# Fitting a nanobody to an acyl carrier protein

How does a binder grip a surface where greasy side chains lie among charged ones? It must cover the hydrocarbon without stranding a charge away from water. Here the target is an acyl carrier protein from Nitrosomonas marina, and the binder is a nanobody.

Target sequence: MSANKVVKGILSEKLGVDRRSIRMESRIGDDLGADSLKYLEIIIALESGLDIRIEDADAEKVVTVRDLLDVVRNEVDLKRQAKAA

Starting nanobody: QVQLQESGGGLVQAGESLRLSCAASGGTSSIEIMGWFRQAPGKEREFVASIRRDGSTDYAMDFVKGRFTISRDNSKNTLYLQMNSLKPEDTAVYYCAAIVSAGGRRGGFGIFYWGQGTQVTVSS

Backbone model:
């Protein structure tokens, strides 16, 4: 399952928004309605669902869905590289 | 720089009670939300309960509602979790978390701080 699909699925589930309304430019707080606690739950769900670690410094820089996807893709890629070694 | 220190964990028998404490220090006036998470062996870390600065609370799933009570003493910057009628399935490392107002320019969700965790073990 692609990182894009997993990210949108978790955002839809945790925030109660239609997956089809989630755009790369959507702001996770202002546009999708996440508060800080919901965002922390989303981060934890992503870490578990993709078996990755998202650093606090990276998580705190996220504003849009694109930002989140970029962080997640980078960690997934690093995990794949480590596994192939 | 907020620092969180949990205490109050230990080994108890099923049916007993335990109160966890989390002392906050550093820039505590900026803390918007405090909460408890737990991680059982072989499971993912999960939300237990949270309390906002205004005293409003949230509890995860019905299985903790009615047995656990979150509270906060603002004068001491200390978060509590009263756990009653403990069951072996409550065995986990319990983590204190704080969400501090963001100073960042991207309009973030705040800065997350975690304690080191305190072990709760409930024997049958």
């Amino acid at each position: 399952m692609s990182a894009n699909k997993v990210v949108k699925g978790i955002l839809s589930e945790k925030l109660g928004v239609d997956r089809r309304s989630i755009r790369m430019e959507s702001r996770i707080g202002d546009d999708l309605g996440a508060d800080s606690l919901k965002y922390l739950e989303i981060i934890i769900a992503l870490e578990s669902g993709l078996d990755i670690r998202i650093e606090d410094a990276d998580a705190e820089k996220v504003v849009t869905v694109r930002d989140l996807l970029d962080v997640v893709r980078n960690e997934v890629d690093l995990k794949r590289q480590a596994k192939a070694a | 720089q907020v620092q969180l220190q949990e205490s109050g964990g230990g080994l108890v028998q099923a049916g007993e009670s335990l109160r966890l404490s989390c002392a906050a220090s550093g820039g505590t006036s900026s803390i918007e939300i405090m909460g408890w998470f737990r991680q059982a062996p072989g499971k993912e870390r999960e939300f237990v309960a949270s309390i906002r600065r205004d005293g409003s609370t949230d509890y995860a799933m019905d299985f903790v509602k009615g047995r656990f009570t979150i509270s906060r003493d603002n004068s001491k910057n200390t978060l509590y979790l009263q756990m009653n009628s403990l069951k072996p399935e409550d065995t986990a490392v319990y983590y204190c978390a704080a969400i501090v107002s963001a100073g960042g320019r991207r309009g973030g969700f705040g800065i997350f701080y975690w304690g080191q965790g305190t072990q709760v073990t409930v024997s049958s």

Nothing here is measured: the structures are computed, and each outcome reflects how a prediction model rates the variant's interface. Numbering is sequential along each chain, with no antibody scheme. Every round mutates the nanobody's parent sequence, meaning the best design so far.

## Round 1

I33, in CDR1, packs against target L37. What does I33M do?

Result: Computed binding is essentially unchanged, so the parent stays. Methionine also meets target L37, suggesting that either nonpolar side chain serves.

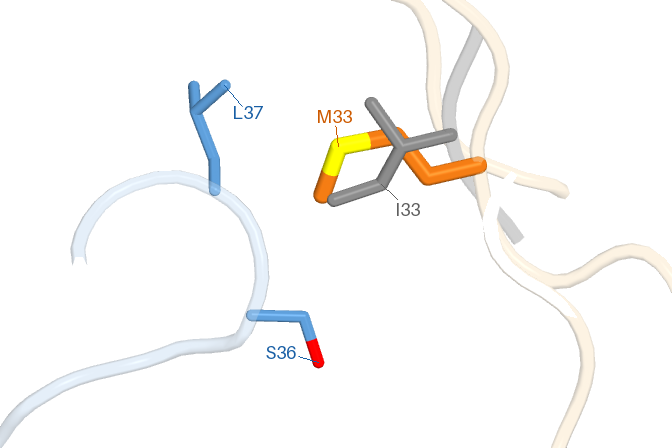
I33M near target S36 and L37, with the old side chain gray, the new one orange and target residues blue. Each close-up shows one of several predicted models, with close polar atoms joined by dashes; only those that persist from model to model count as bonds in the text.

## Round 2

In CDR1, E32 has no steady partner, while I33 touches target L37. How does E32N with I33R fare?

Result: It ranks far worse, with no reliable pose. A charge beside the target's leucine is a plausible cause, though E32N may contribute.

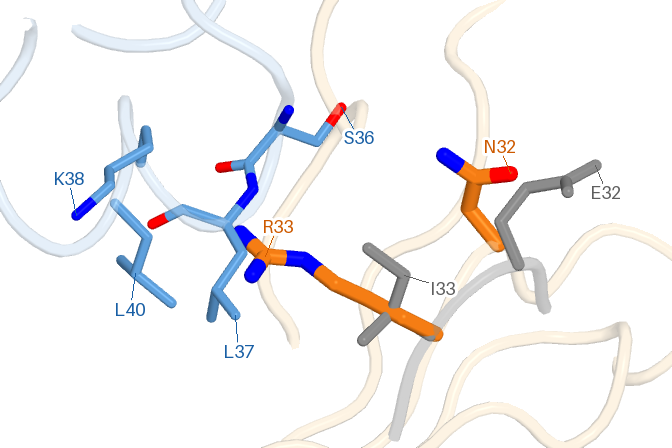
E32N and I33R, overlaid on the parent's pose, near target S36, L37 and K38.

## Round 3

In CDR3, F109 nestles among target I28, G29, A34, D35, S36 and Y39, and G110 grazes target S36 and E60. What follows from F109L with G110N?

Result: Predicted affinity is lower, and the pose becomes uncertain. Leucine may underfill the ring's niche, or the loop may need glycine's flexibility.

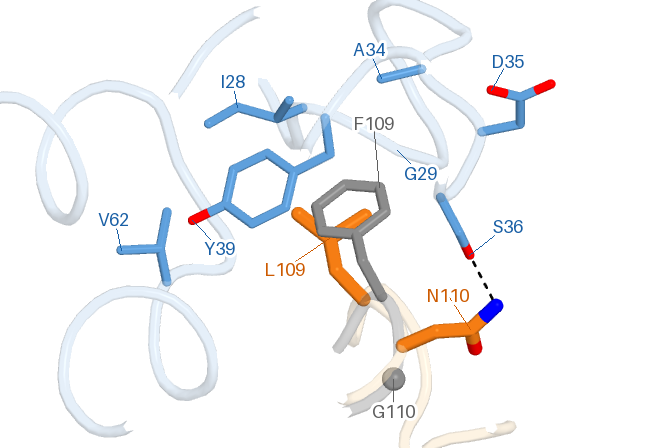
F109L and G110N near target I28, S36 and Y39.

## Round 4

G108 brushes target E60, next to F109 in its niche. What about G108R with F109T?

Result: This is expected to be a weaker binder, with no dependable pose. Any attraction between arginine and the target's glutamate may be outweighed by losing the ring.

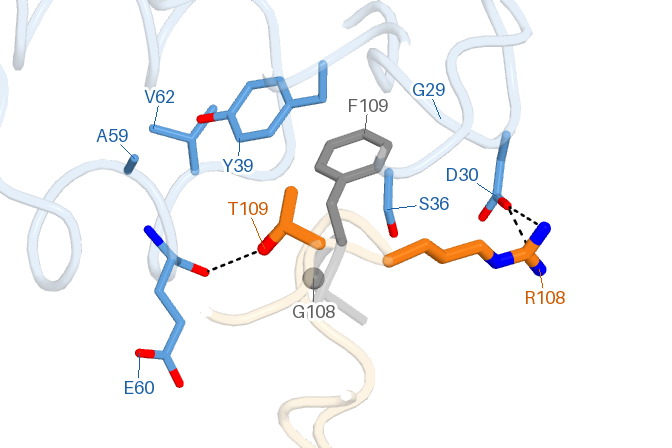
G108R and F109T near target S36, Y39 and E60.

## Round 5

In CDR3, R105 makes no lasting contact, and F112 rests on target Y39 and L40. How does R105Q with F112W compare?

Result: Computed binding goes up, and both mutations carry forward. W112 keeps those partners, adds target I43 and A59, and hydrogen-bonds to target D56. Q105 still has no steady partner, so tryptophan's larger ring and NH donor are the likelier explanation, though neither mutation is tested alone.

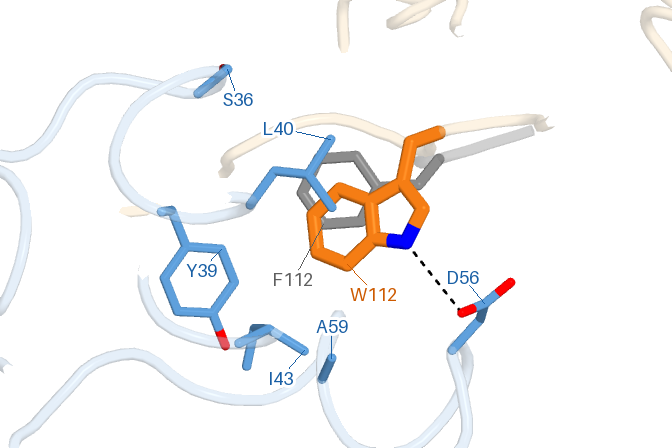
F112W near target Y39, L40, I43, D56 and A59.

## Round 6

F109 and W112 both touch target Y39, and W112 also bonds to target D56. What happens with F109L and W112I?

Result: Predicted affinity is far lower, and no pose is convincing. Smaller aliphatic side chains probably cover too little surface, and isoleucine's cannot donate a hydrogen bond.

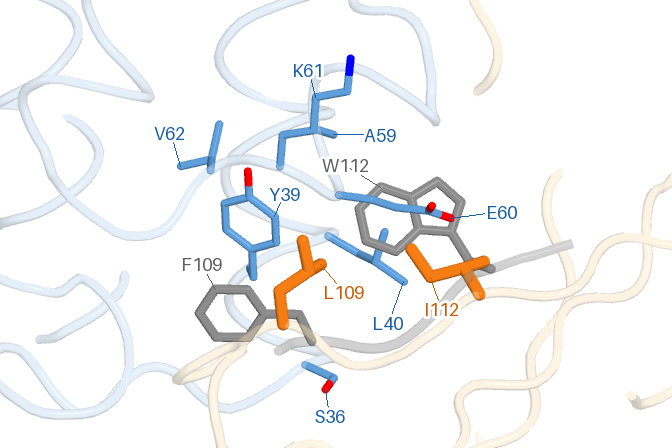
F109L and W112I near target S36, Y39 and L40.

## Round 7

I33 now only skims target L37, while W112 spans target Y39 to D56. Where does I33R with W112F rank?

Result: It ranks far worse and lacks a trustworthy pose. The starting design docks with F112, so suspicion falls mainly on R33, shared with round 2.

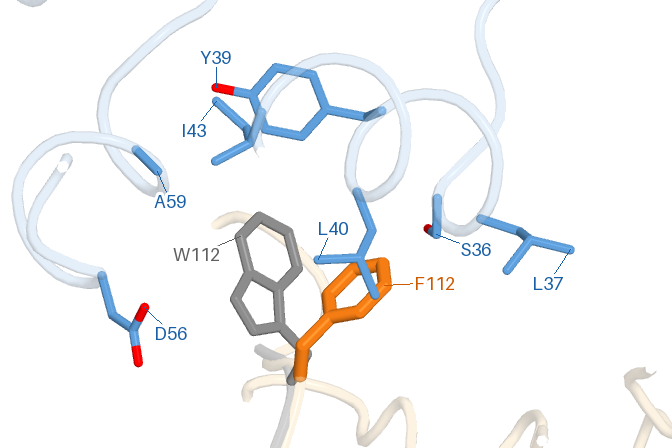
W112F, overlaid on the parent's pose, near target Y39, L40 and D56.

## Round 8

R52, in CDR2, forms a salt bridge with target D35, which F109 also touches. What is the effect of R52L with F109A?

Result: Computed binding goes down, leaving the pose unresolved. A charge pair and a ring disappear together, and either loss could be responsible.

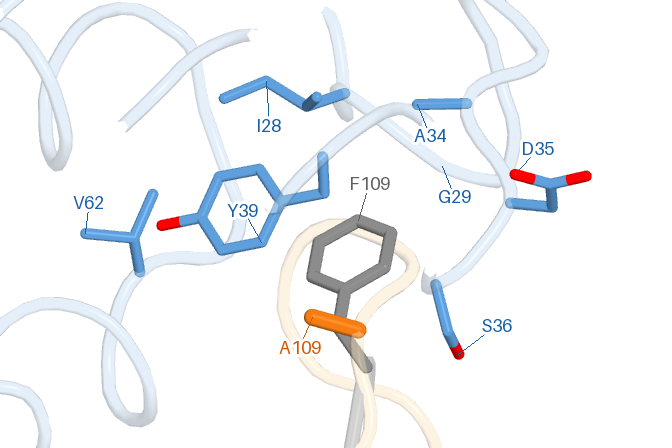
F109A near target I28, D35 and Y39.

## Round 9

S50, in CDR2, lightly touches target L37. What does S50R do?

Result: The variant is expected to be a much weaker binder, and the model cannot place it reliably. Arginine is probably too bulky, or too charged, to sit beside that leucine.

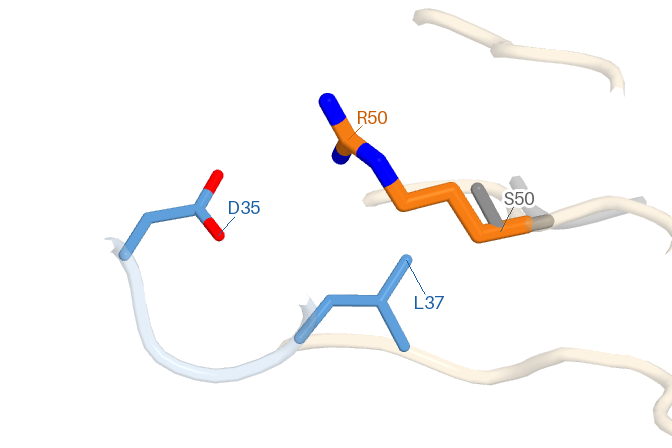
S50R near target D35 and L37.

## Round 10

In CDR3, R106 and G107 graze target V63 and V62, respectively. How does R106N with G107L fare?

Result: It ranks worse. N106 has no steady partner, and L107 only brushes target E60. Nanobody I111 loses target E60 and W112 loses target I43, hinting that the loop sits differently.

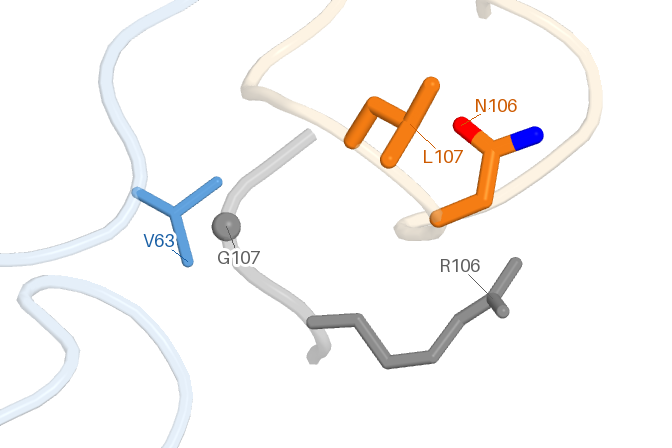
R106N and G107L near target V63, with the parent overlaid on the variant's pose.

## Round 11

I33 and R106 make glancing contact with target L37 and V63, respectively. What follows from I33A with R106P?

Result: Predicted affinity is far higher, and this becomes the parent sequence. The pose shifts: A33 packs against target L37, P106 skims target E60, K61 and V63, and nanobody E32 hydrogen-bonds to target S36. Some contacts vanish, including F109's backbone bond to that serine. Alanine may allow a closer approach and proline may stiffen CDR3, but their effects cannot be separated.

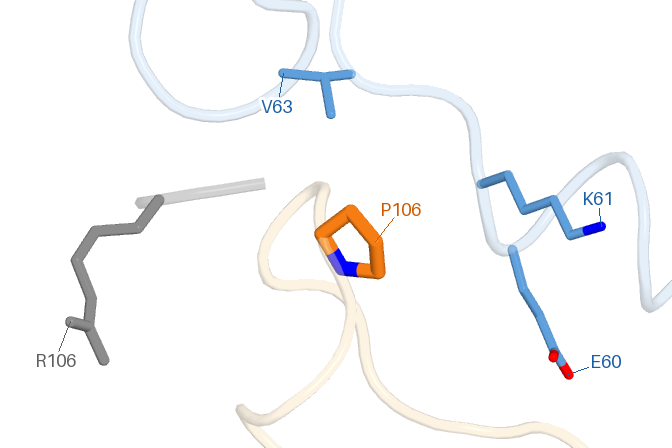
R106P near target E60, K61 and V63, with the parent overlaid on the variant's pose.

## Round 12

S50 now meets target L37 and hydrogen-bonds to target E41, while F109 occupies its usual niche. What about S50Q with F109L?

Result: Computed binding goes down sharply. Q50 loses the bond to target E41. L109 packs only against target I28 and Y39, though its backbone bonds to target S36. Crowding at 50 and underfilling at 109 could both matter.

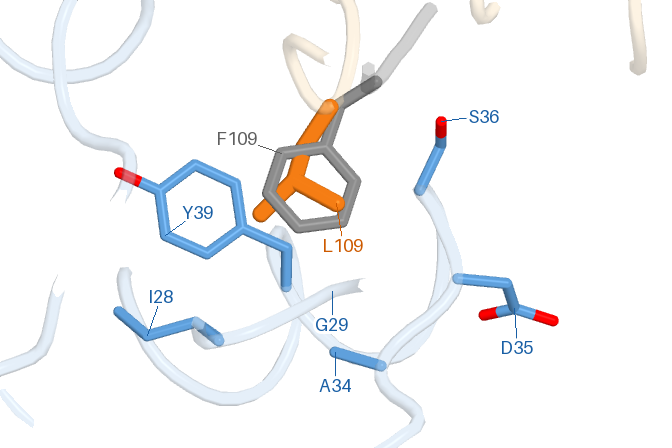
F109L near target I28, S36 and Y39.

## Round 13

E32 hydrogen-bonds to target S36, and W112 to target D56. How does E32R with W112F compare?

Result: It ranks far worse. R32 still bonds to target S36. F112 keeps much of the packing and gains a backbone bond to target E60, but loses the bond to target D56. That loss may count, as may the charge reversal at 32.

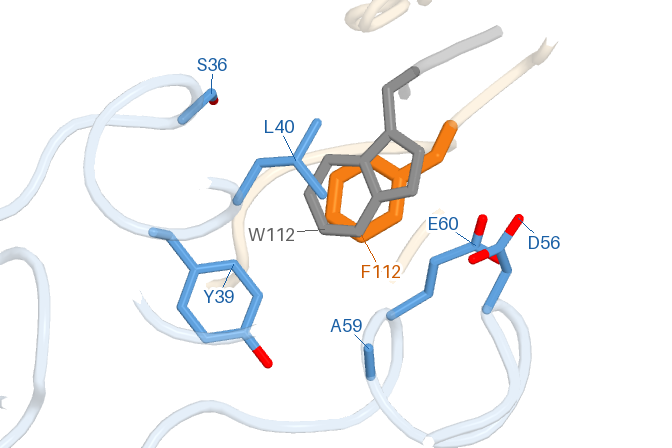
W112F near target Y39, L40, D56 and E60.

## Round 14

F109 and W112 flank target Y39, reaching target I28 and D56, respectively. What happens with F109M and W112F?

Result: Predicted affinity is lower. M109 packs only against target Y39, with a backbone bond to target S36, and F112 again lacks the bond to target D56. A flexible chain seems a poor substitute for the ring at 109, although both mutations may contribute.

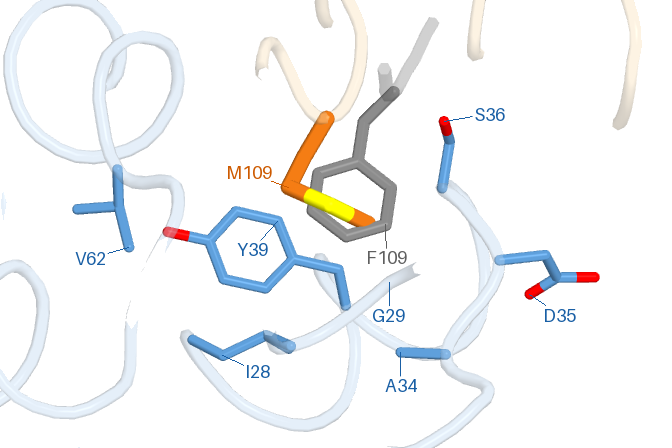
F109M near target I28, S36 and Y39.

## Round 15

I99, in CDR3, lies against target S36, L37 and L40, and F109 shares that serine. Where does I99L with F109T rank?

Result: It ranks far worse. L99 loses target L40, T109 merely grazes target S36 and E60, and nanobody W112 loses target Y39 and its bond to target D56. These side chains probably position one another.

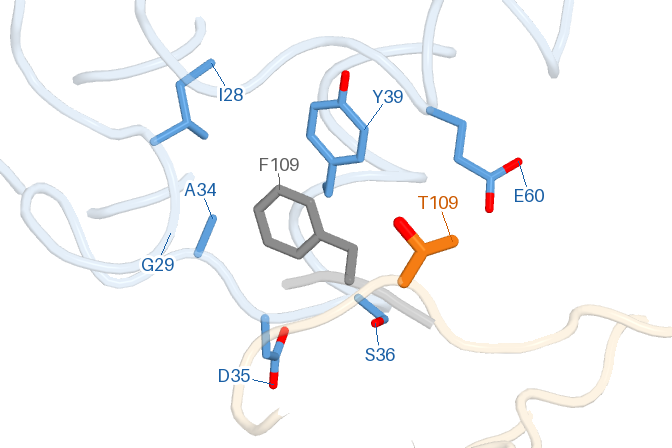
F109T near target I28, S36, Y39 and E60.

## Round 16

F109 reaches toward target I28 and G29, while W112 covers target Y39, L40, D56 and A59. What does F109Y with W112M do?

Result: A much weaker binder is expected. Y109 moves into tryptophan's former place and bonds to target D56, while M112 touches only target L40. One ring apparently cannot serve both sites.

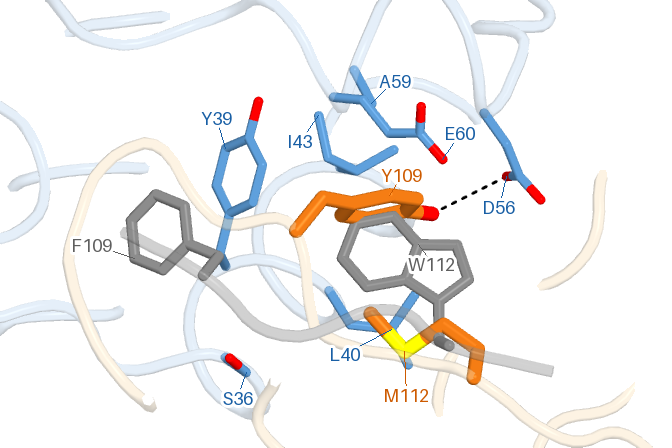
F109Y and W112M near target Y39, L40 and D56.

## Round 17

S50 contacts target L37 and hydrogen-bonds to target E41. What is the effect of S50G?

Result: Computed binding goes up, and G50 carries forward. Glycine gives up the hydrogen bond and only brushes target L37, which nanobody A33 no longer packs against. However, nanobody D58 now packs against target L37 and E41. Extra room seems to be worth more than the bond, consistent with the poorer rankings of R50 and Q50 variants.

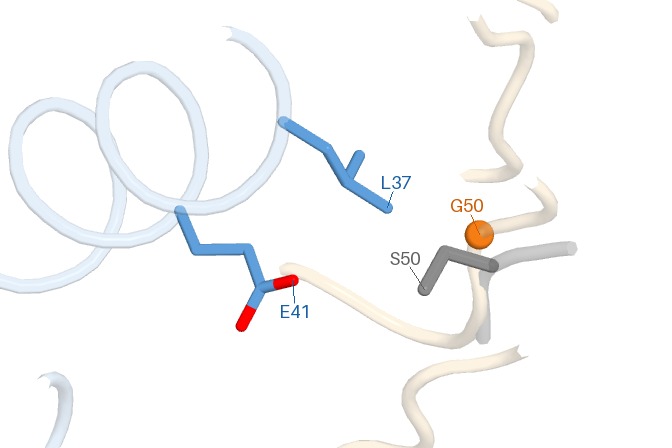
S50G near target L37 and E41.

## Round 18

I99 packs against target S36, L37 and L40. How does I99M fare?

Result: It ranks worse. M99 keeps only target S36, and nanobody F109 drifts from target I28, G29 and A34 toward target L40 and D56. Isoleucine's branched shape may both cover the leucines and hold that ring in place.

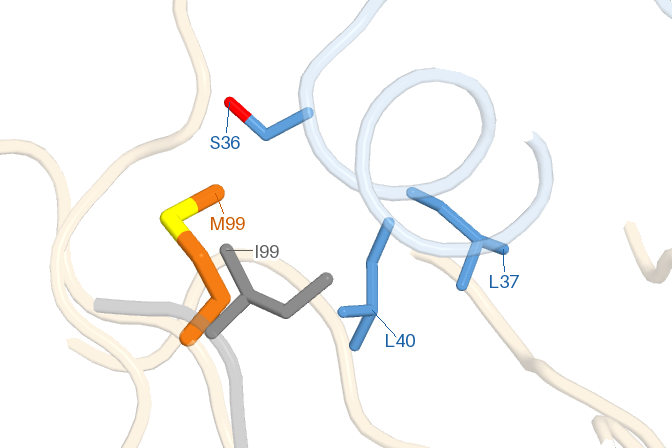
I99M near target S36, L37 and L40.

## What the predictions favor

The best design comes from round 17 and carries I33A, S50G, R105Q, R106P and F112W. It ranks far better than the start, and its interface is predicted with confidence.

Final nanobody: QVQLQESGGGLVQAGESLRLSCAASGGTSSIEAMGWFRQAPGKEREFVAGIRRDGSTDYAMDFVKGRFTISRDNSKNTLYLQMNSLKPEDTAVYYCAAIVSAGGQPGGFGIWYWGQGTQVTVSS

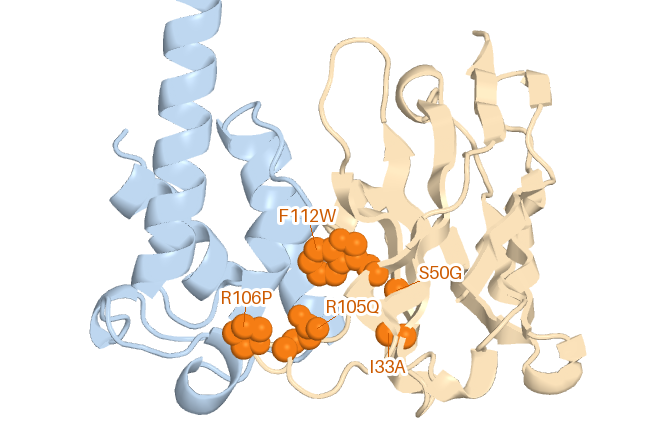
The final complex, with the target pale blue, the nanobody pale orange and side chains that differ from the start as orange spheres.

The predictions favor two aromatic anchors in CDR3: phenylalanine at 109, between target I28 and Y39, and tryptophan at 112, covering target Y39 and L40 while bonding to target D56. Every variant replacing F109 or W112 ranks worse, although each carries a second mutation. Isoleucine at 99 suits target L37 and L40, and framework F37 and W114 cover target I44.

Polar contacts surround this core. Nanobody R52 pairs with target D35, D58 pairs with target K38, R45 pairs with target E47, and E32 bonds to target S36, though none is tested in isolation.

Near target L37, the predictions favor room: glycine at 50 and a nonpolar residue at 33, where alanine succeeds alongside proline at 106. Avoid arginine at 33 or 50, reshaping I99, and giving up either aromatic anchor.